Researcher: The target is F420-non-reducing hydrogenase iron-sulfur subunit D from Archaeoglobus profundus: MSEEWEPNIVCIACNWCTYQAADMAGSLRYSYPPTVKVVRVPCSGRVEPEFIVEALTNGADGVIVGGCHLGDCHYKEGNYKALRRFKLLHKLLTELGIEPERVRLEWISGSEGLKFAEVMTEFDATIRKLGPFKFER

The starting antibody Fv, numbered sequentially along each chain, is: VH: QVQLVQSGAEVKKPGASVKVSCKASGYTFTKSFIHWVRQAPGQGLEWMGRISPKFGRAKYAPRLQDRVTMTRDTSTSTVYMELSSLRSEDTAVYYCARFEYIDDEQTYWGQGTTVTVSS VL: DVVMTQSPLSLPVTLGQPASISCKSSQSLVRSFGILYLNWFQQRPGQSPRRLIYEGSNRDSGVPDRFSGSGSGTDFTLKISRVEAEDVGVYYCMQNYLLPYTFGQGTRLEIK

Predicted structure:
């Protein structure tokens, strides 16, 4: 029985927002899948498509980026910029034949530990439906 | 101008298979998903699956996953949908369509292929 | 699967009058960036479907401005400000939030 595969999920979490939500989820004991590996970054408001593609090509089966809600601090026009970057990434994934569902971006504030746990659980389920990422030839 | 041209109508018996073709022109074939959608007589639309033509990677609706296969031939810019173990409830018009997951580009649909399954 | 429920299923309308079609999803279709994974399609008698609205409220190229989409989360509306004879057909909402993509049952618009 070859049920040894578990998803490798990378959550790129902003230090000021989503990383604190992940910490809150742990402190309040909101369960989220152990397949999610949280990586802290100083700021995730500037989502770089190259970093996401790099994660997928280096063993990730799914990538989720957690950032601050728009309208906070430095991102008065952040919704527009983030949307443009996401649509560019979506087109790139499509042209590469990669399931766009393997990449998700979410706004999760530091006070939203429950939302963090729920989003990660939903994303894990999505990646399990898609199966291991394989980049053929 | 983008076109999706499908193969002609088919009449099949239960238990047989059908393979519908969809030839694309007017755009770069490998840069967009092609979706298959069917419509039984007097019924609504049912999404069957999609294929990425670049690598031939497909995802299918779970209800049909055991019976549907989608393939492509990049040299002819053609996608194929094959449905096996046909039943009378598979009688429908089958459409190929180009639309993207998130996209402001125009959608394009084939003219439809009527598949009739009768004994 | 995400269930899409339309109402009404049959919509007789007088020429020149407004029409409104409702669609409800079994779960939220909004992700971050405010992207609404909701589309509206029109199928005229004897024709292939065509998309009218994507991302909840954006009209496809060539779609008349009398068509508008609105909604949030799980509740969506397609409006026709002034129905014309060419608008006869069946209208479908469709979600592309999760695989498998799913359509509503359709709303048949007829001129009475």
């Amino acid at each position: 029985m070859s049920e040894e595969w578990e998803p490798n999920i990378v959550c790129i979490a902003c230090n000021w927002c989503t990383y604190q939500a992940a910490d809150m989820a742990g402190s309040l004991r909101y369960s989220y899948p152990p397949t999610v590996k949280v990586v802290r970054v100083p700021c995730s408001g500037r989502v770089e498509p190259e970093f996401i593609v790099e994660a997928l090509t280096n063993g990730a089966d799914g990538v989720i980026v957690g950032g601050c809600h728009l309208g906070d601090c430095h991102y008065k026009e952040g919704n527009y910029k983030a949307l443009r970057r996401f649509k560019l990434l979506h087109k790139l994934l499509t042209e590469l034949g990669i399931e766009p569902e393997r990449v998700r971006l979410e706004w999760i504030s530091g006070s939203e530990g429950l939302k963090f746990a729920e989003v990660m659980t939903e994303f894990d389920a999505t990646i399990r439906k898609l199966g291991p990422f394989k980049f053929e030839r | 101008q983008v076109q999706l041209v499908q193969s002609g109508a088919e009449v099949k018996k239960p238990g047989a298979s059908v393979k519908v073709s969809c030839k694309a022109s007017g755009y770069t074939f490998t840069k967009s998903f092609i979706h298959w959608v069917r419509q039984a007589p007097g019924q609504g639309l049912e999404w069957m699956g999609r294929i990425s033509p670049k690598f031939g990677r497909a995802k299918y609706a779970p209800r049909l996953q055991d019976r549907v296969t989608m393939t492509r031939d990049t040299s002819t810019s053609t996608v194929y949908m094959e449905l096996s173990s046909l039943r009378s409830e598979d009688t429908a018009v089958y459409y190929c369509a180009r639309f993207e997951y998130i996209d402001d580009e125009q959608t394009y649909w084939g003219q439809g292929t009527t598949v009739t399954v009768s004994s | 699967d995400v269930v899409m429920t339309q109402s009404p299923l049959s919509l007789p309308v007088t020429l020149g009058q407004p029409a409104s079609i409702s669609c409800k999803s079994s779960q939220s279709l909004v992700r971050s960036f405010g992207i609404l994974y909701l589309n509206w399609f029109q199928q005229r008698p004897g024709q292939s479907p065509r998309r009218l609205i994507y991302e909840g409220s954006n009209r496809d190229s060539g779609v008349p401005d009398r068509f508008s989409g609105s909604g949030s989360g799980t509740d969506f509306t397609l409006k026709i400000s002034r129905v014309e004879a060419e608008d006869v057909g069946v209208y479908y909402c469709m979600q592309n939030y999760l695989l498998p993509y799913t359509f509503g049952q359709g709303t048949r618009l007829e001129i009475k």

Modeller: Nothing here is measured; the structures and outcomes are all computed predictions.

Researcher: Does H:F55->L, in the heavy chain's CDR-H2, render the binder less effective?

Modeller: No, it is predicted to be slightly more effective, and becomes the reference, the design we build on. Both side chains rest against target G97. Nearby, H:K54 gains contact with G97, and H:K59 moves its hydrogen bond from the backbone of target L130 to that of K129. A smaller side chain may let the loop settle differently.

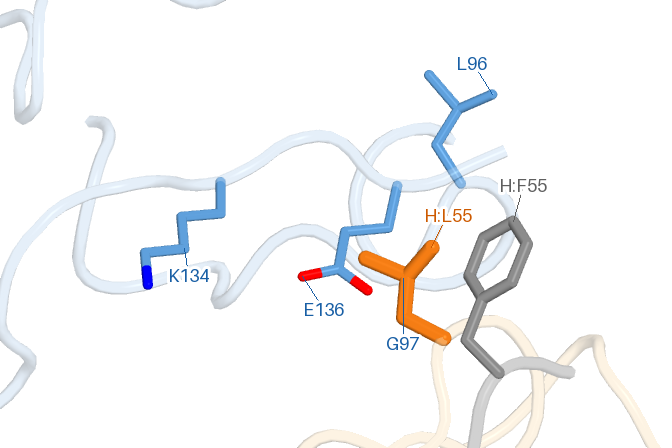
H:F55->L is shown with the old side chain gray, the new one orange, and target L96, G97, K134 and E136 blue. Throughout, dashed lines are the polar contacts of just the one model drawn; some don't hold up in repeat predictions, and the text doesn't count them.

Researcher: Does L:Q27->Y, in the light chain's CDR-L1, undermine what the reference does well?

Modeller: No, it keeps pace in the predictions, and the reference stands. Glutamine only grazes target E122, whereas tyrosine lies against it and forms a hydrogen bond. That added contact brings no clear benefit.

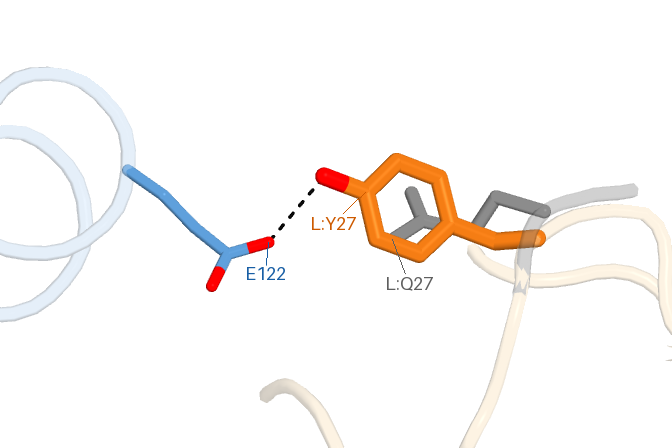
L:Q27->Y is shown beside target E122.

Researcher: If we introduce H:Y101->W in CDR-H3, should we expect improvement?

Modeller: No, expect a large decline. The tyrosine fits against target H90, P100 and E101. With tryptophan there is no reliable model of the complex, so its contacts are unknown. The larger ring may simply not fit.

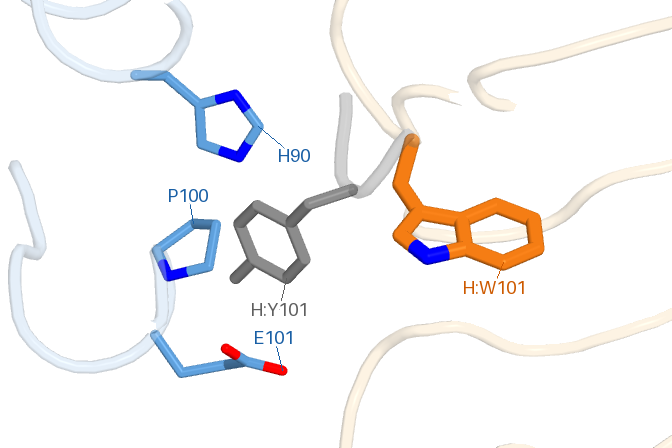
H:Y101->W is shown with target H90, P100 and E101.

Researcher: Is L:L98->D, in CDR-L3, expected to enhance or reduce affinity?

Modeller: It is expected to enhance it, and joins the reference. Leucine only brushes target T126, while aspartate forms a salt bridge with K129 on the same helix. A little-used hydrophobic side chain gives way to a complementary charge, which plausibly explains the gain.

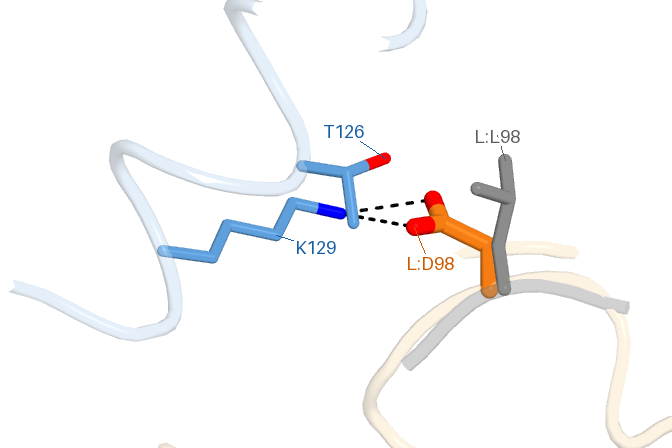
L:L98->D is shown near target T126 and K129.

Researcher: Is H:R50->Q, in CDR-H2, deleterious to binding?

Modeller: Yes, it is predicted to be deleterious. Arginine forms a salt bridge with target E101; the shorter, neutral glutamine loses it and scarcely reaches E99. Hydrogen bonds from H:R57 and H:K59 to the target backbone also disappear, suggesting that the charge pair helps position this loop.

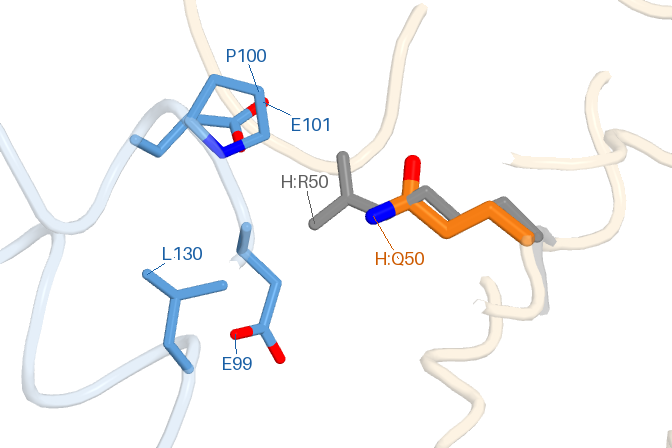
H:R50->Q is shown with target E99, P100, E101 and L130.

Researcher: Does H:Y101->R make the binder less effective?

Modeller: Yes, less effective in the predictions. Arginine keeps contact with target P100 and E101 and even adds a salt bridge to E101, but gives up the tyrosine's packing against H90. H:R57 and H:K59 again lose bonds to the target backbone. An extra charge pair apparently cannot replace the ring's fit.

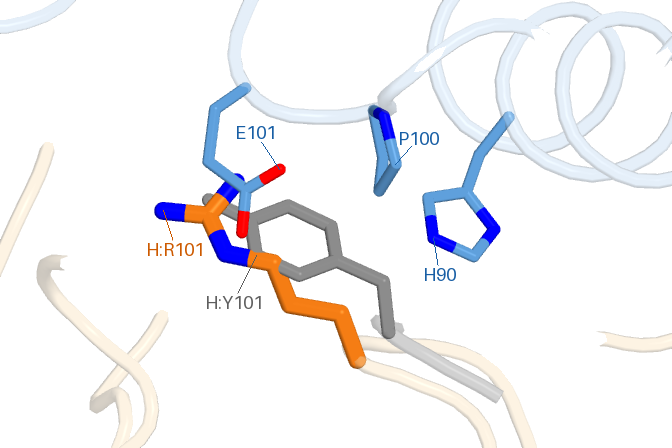
H:Y101->R is shown with target H90, P100 and E101.

Researcher: Does H:K31->N, in CDR-H1, undermine the reference?

Modeller: No, it is modelled as keeping pace, and lysine stays. Either residue leans on target E95, so the positive charge seems dispensable despite its acidic neighbour.

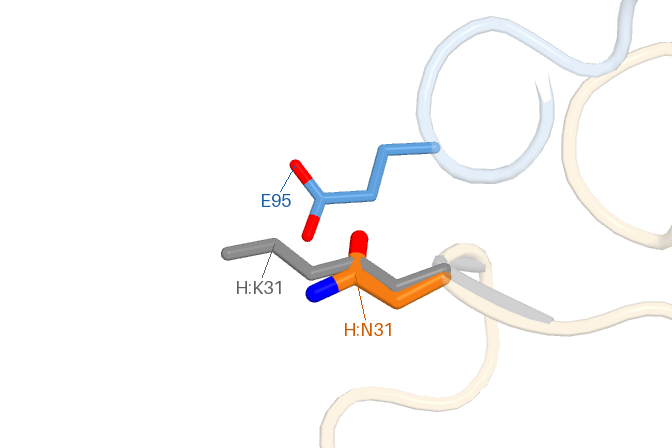
H:K31->N is shown beside target E95.

Researcher: If the next step is L:D98->A, should the binder improve?

Modeller: No, expect a probable decline. Alanine loses the salt bridge to target K129 and finds no lasting contact of its own. This supports the idea that aspartate helps through its charge, beyond merely replacing a bulky leucine.

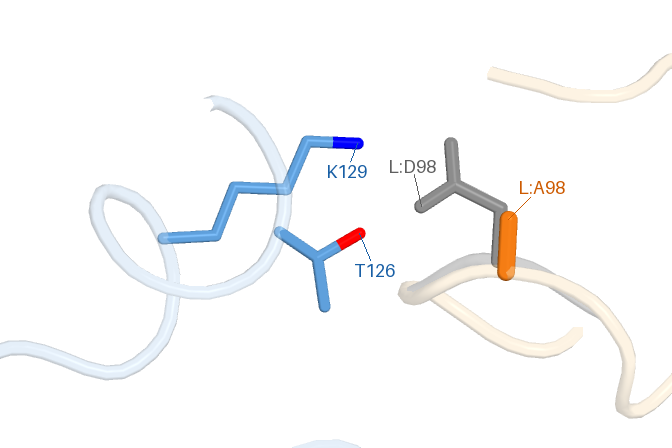
L:D98->A is shown near target T126 and K129.

Researcher: Is L:Y101->H, in CDR-L3, expected to raise or lower affinity?

Modeller: The prediction is that it probably lowers it. This light-chain tyrosine hydrogen-bonds to target E101, which histidine hardly reaches. The shorter side chain likely cannot place a donor where the hydroxyl sits.

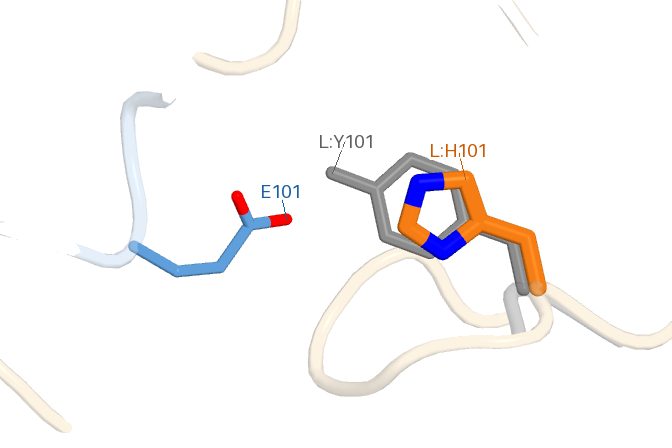
L:Y101->H is shown beside target E101.

Researcher: Is L:E55->D, in CDR-L2, deleterious?

Modeller: Yes, predicted binding suffers. Glutamate forms a salt bridge with target K87, while aspartate holds no steady contact with the target. The charge is the same but the side chain is one carbon shorter, so reach appears to matter.

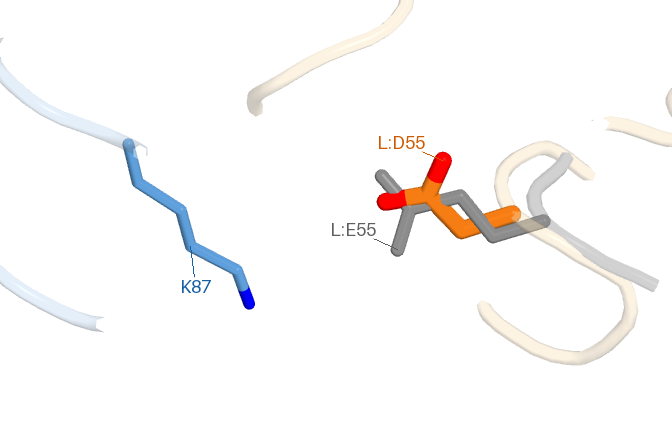
L:E55->D is shown with target K87.

Researcher: Does L:F33->D, in CDR-L1, leave the binder less effective?

Modeller: No, it is predicted to be about equally effective, and the reference is unchanged. Phenylalanine lies against target L83, L105 and W107, and aspartate keeps only L105. Losing hydrophobic packing usually carries a cost, and the contacts do not explain this tolerance.

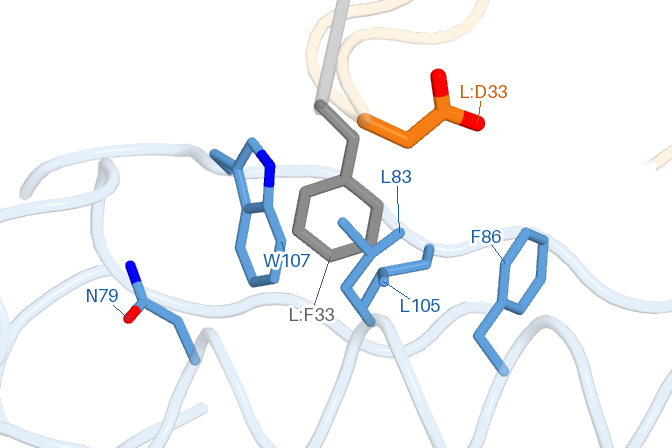
L:F33->D is shown among target N79, L83, F86, L105 and W107.

Researcher: Does H:T30->N, in CDR-H1, undermine what the reference does well?

Modeller: Yes, probably, according to the predictions. Both residues only skim target T94 and E95, so the contacts offer no clear reason.

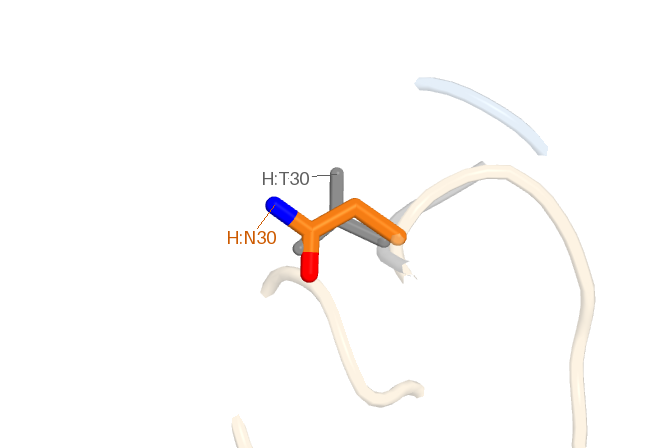
H:T30->N is shown with no target residue close enough to draw.

Researcher: Should we expect improvement from H:L55->I?

Modeller: No, expect no meaningful change, so leucine stays. Isoleucine sits against target G97 as leucine does. The position seems indifferent to where this aliphatic side chain branches.

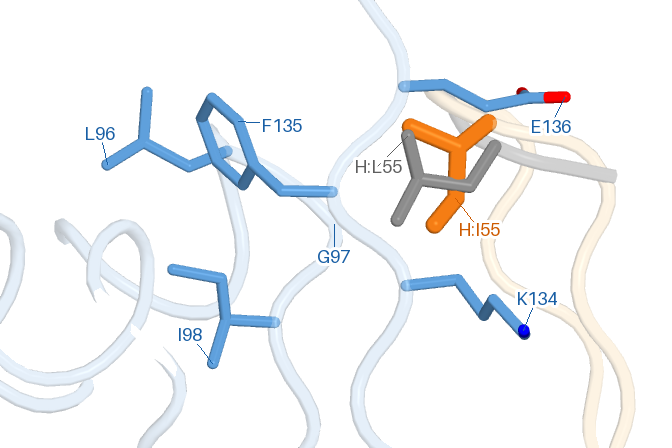
H:L55->I is shown with target L96 to I98 and K134 to E136.

Researcher: Is H:R57->E, in CDR-H2, expected to be affinity-enhancing or affinity-reducing?

Modeller: It is expected to be neither, and arginine stays. Arginine forms a salt bridge with target E99 and hydrogen bonds to the backbone of P132 and K134, but sits near the like-charged R102. Glutamate simply rests against K134, while H:D103 gains salt bridges to target K87 and K91. Those gains and the relieved repulsion may offset the lost bonds.

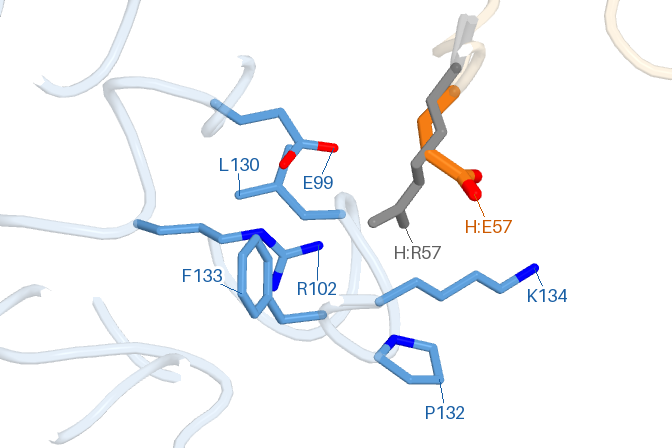
H:R57->E is shown with target E99, R102, L130 and P132 to K134.

Researcher: Is H:K59->Y, also in CDR-H2, deleterious to binding?

Modeller: No, it is predicted to be advantageous, and enters the reference. Lysine hydrogen-bonds to the backbone of target K129, whereas tyrosine packs against that residue. The ring may offer a better surface while removing a positive charge beside the target's lysine.

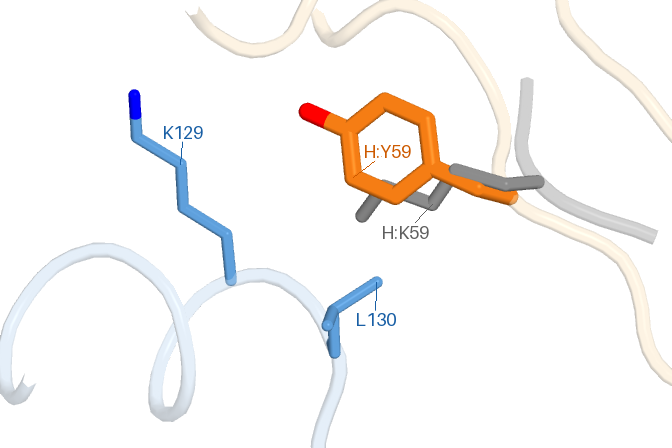
H:K59->Y is shown near target K129 and L130.

Researcher: Does L:F33->Y render the binder less effective?

Modeller: No, it is modelled as equally effective, so phenylalanine stays. Both rings contact target A82, L83, L105 and W107. Tyrosine trades contact with F86 for E106 and hydrogen-bonds to W107, while L:S32 and L:I35 lose some packing. The changes appear to cancel.

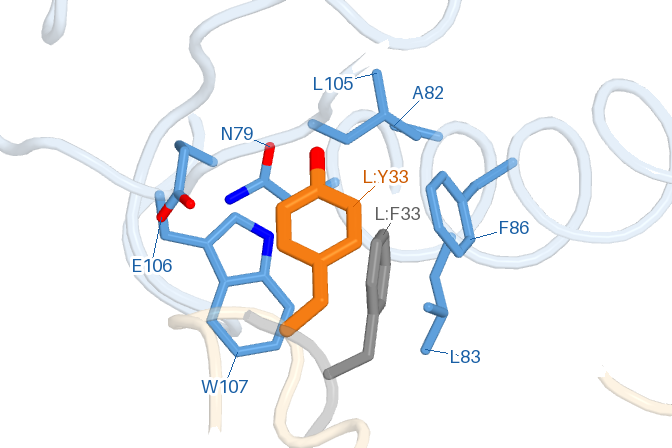
L:F33->Y is shown among target A82, L83, F86 and L105 to W107.

Researcher: Which design comes out best overall?

Modeller: The one carrying the mutations H:F55->L, L:L98->D and H:K59->Y. It is predicted to be far better than the start, with a confidently modelled interface: VH: QVQLVQSGAEVKKPGASVKVSCKASGYTFTKSFIHWVRQAPGQGLEWMGRISPKLGRAYYAPRLQDRVTMTRDTSTSTVYMELSSLRSEDTAVYYCARFEYIDDEQTYWGQGTTVTVSS VL: DVVMTQSPLSLPVTLGQPASISCKSSQSLVRSFGILYLNWFQQRPGQSPRRLIYEGSNRDSGVPDRFSGSGSGTDFTLKISRVEAEDVGVYYCMQNYDLPYTFGQGTRLEIK

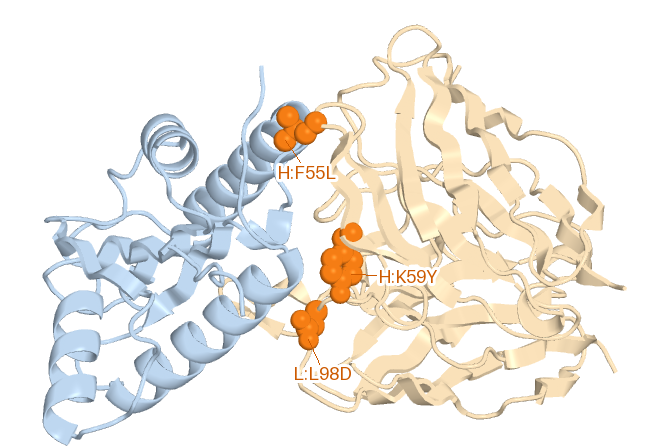
The whole complex shows the target in pale blue and the binder in pale orange, with H:L55, H:Y59 and L:D98 as orange spheres.

Researcher: What does this target want from a binder?

Modeller: The predictions favor surrounding target E101 with a positive charge from H:R50, a hydrogen bond from L:Y101 and the ring of H:Y101, which also covers target H90 and P100. At target K129 they favor the acidic L:D98 together with the aromatic H:Y59. Target K87 suits an acid with the reach of L:E55, and beside target G97 a medium-sized aliphatic residue such as H:L55 is slightly preferred to phenylalanine.

They argue against tryptophan or arginine in place of H:Y101, glutamine in place of H:R50, and shortening L:E55. Alanine for L:D98, histidine for L:Y101 and asparagine for H:T30 are probably best avoided too. L:Q27, L:F33, H:K31 and H:R57 tolerate the replacements tried without improving, and an added hydrogen bond or salt bridge does not by itself ensure better predicted binding.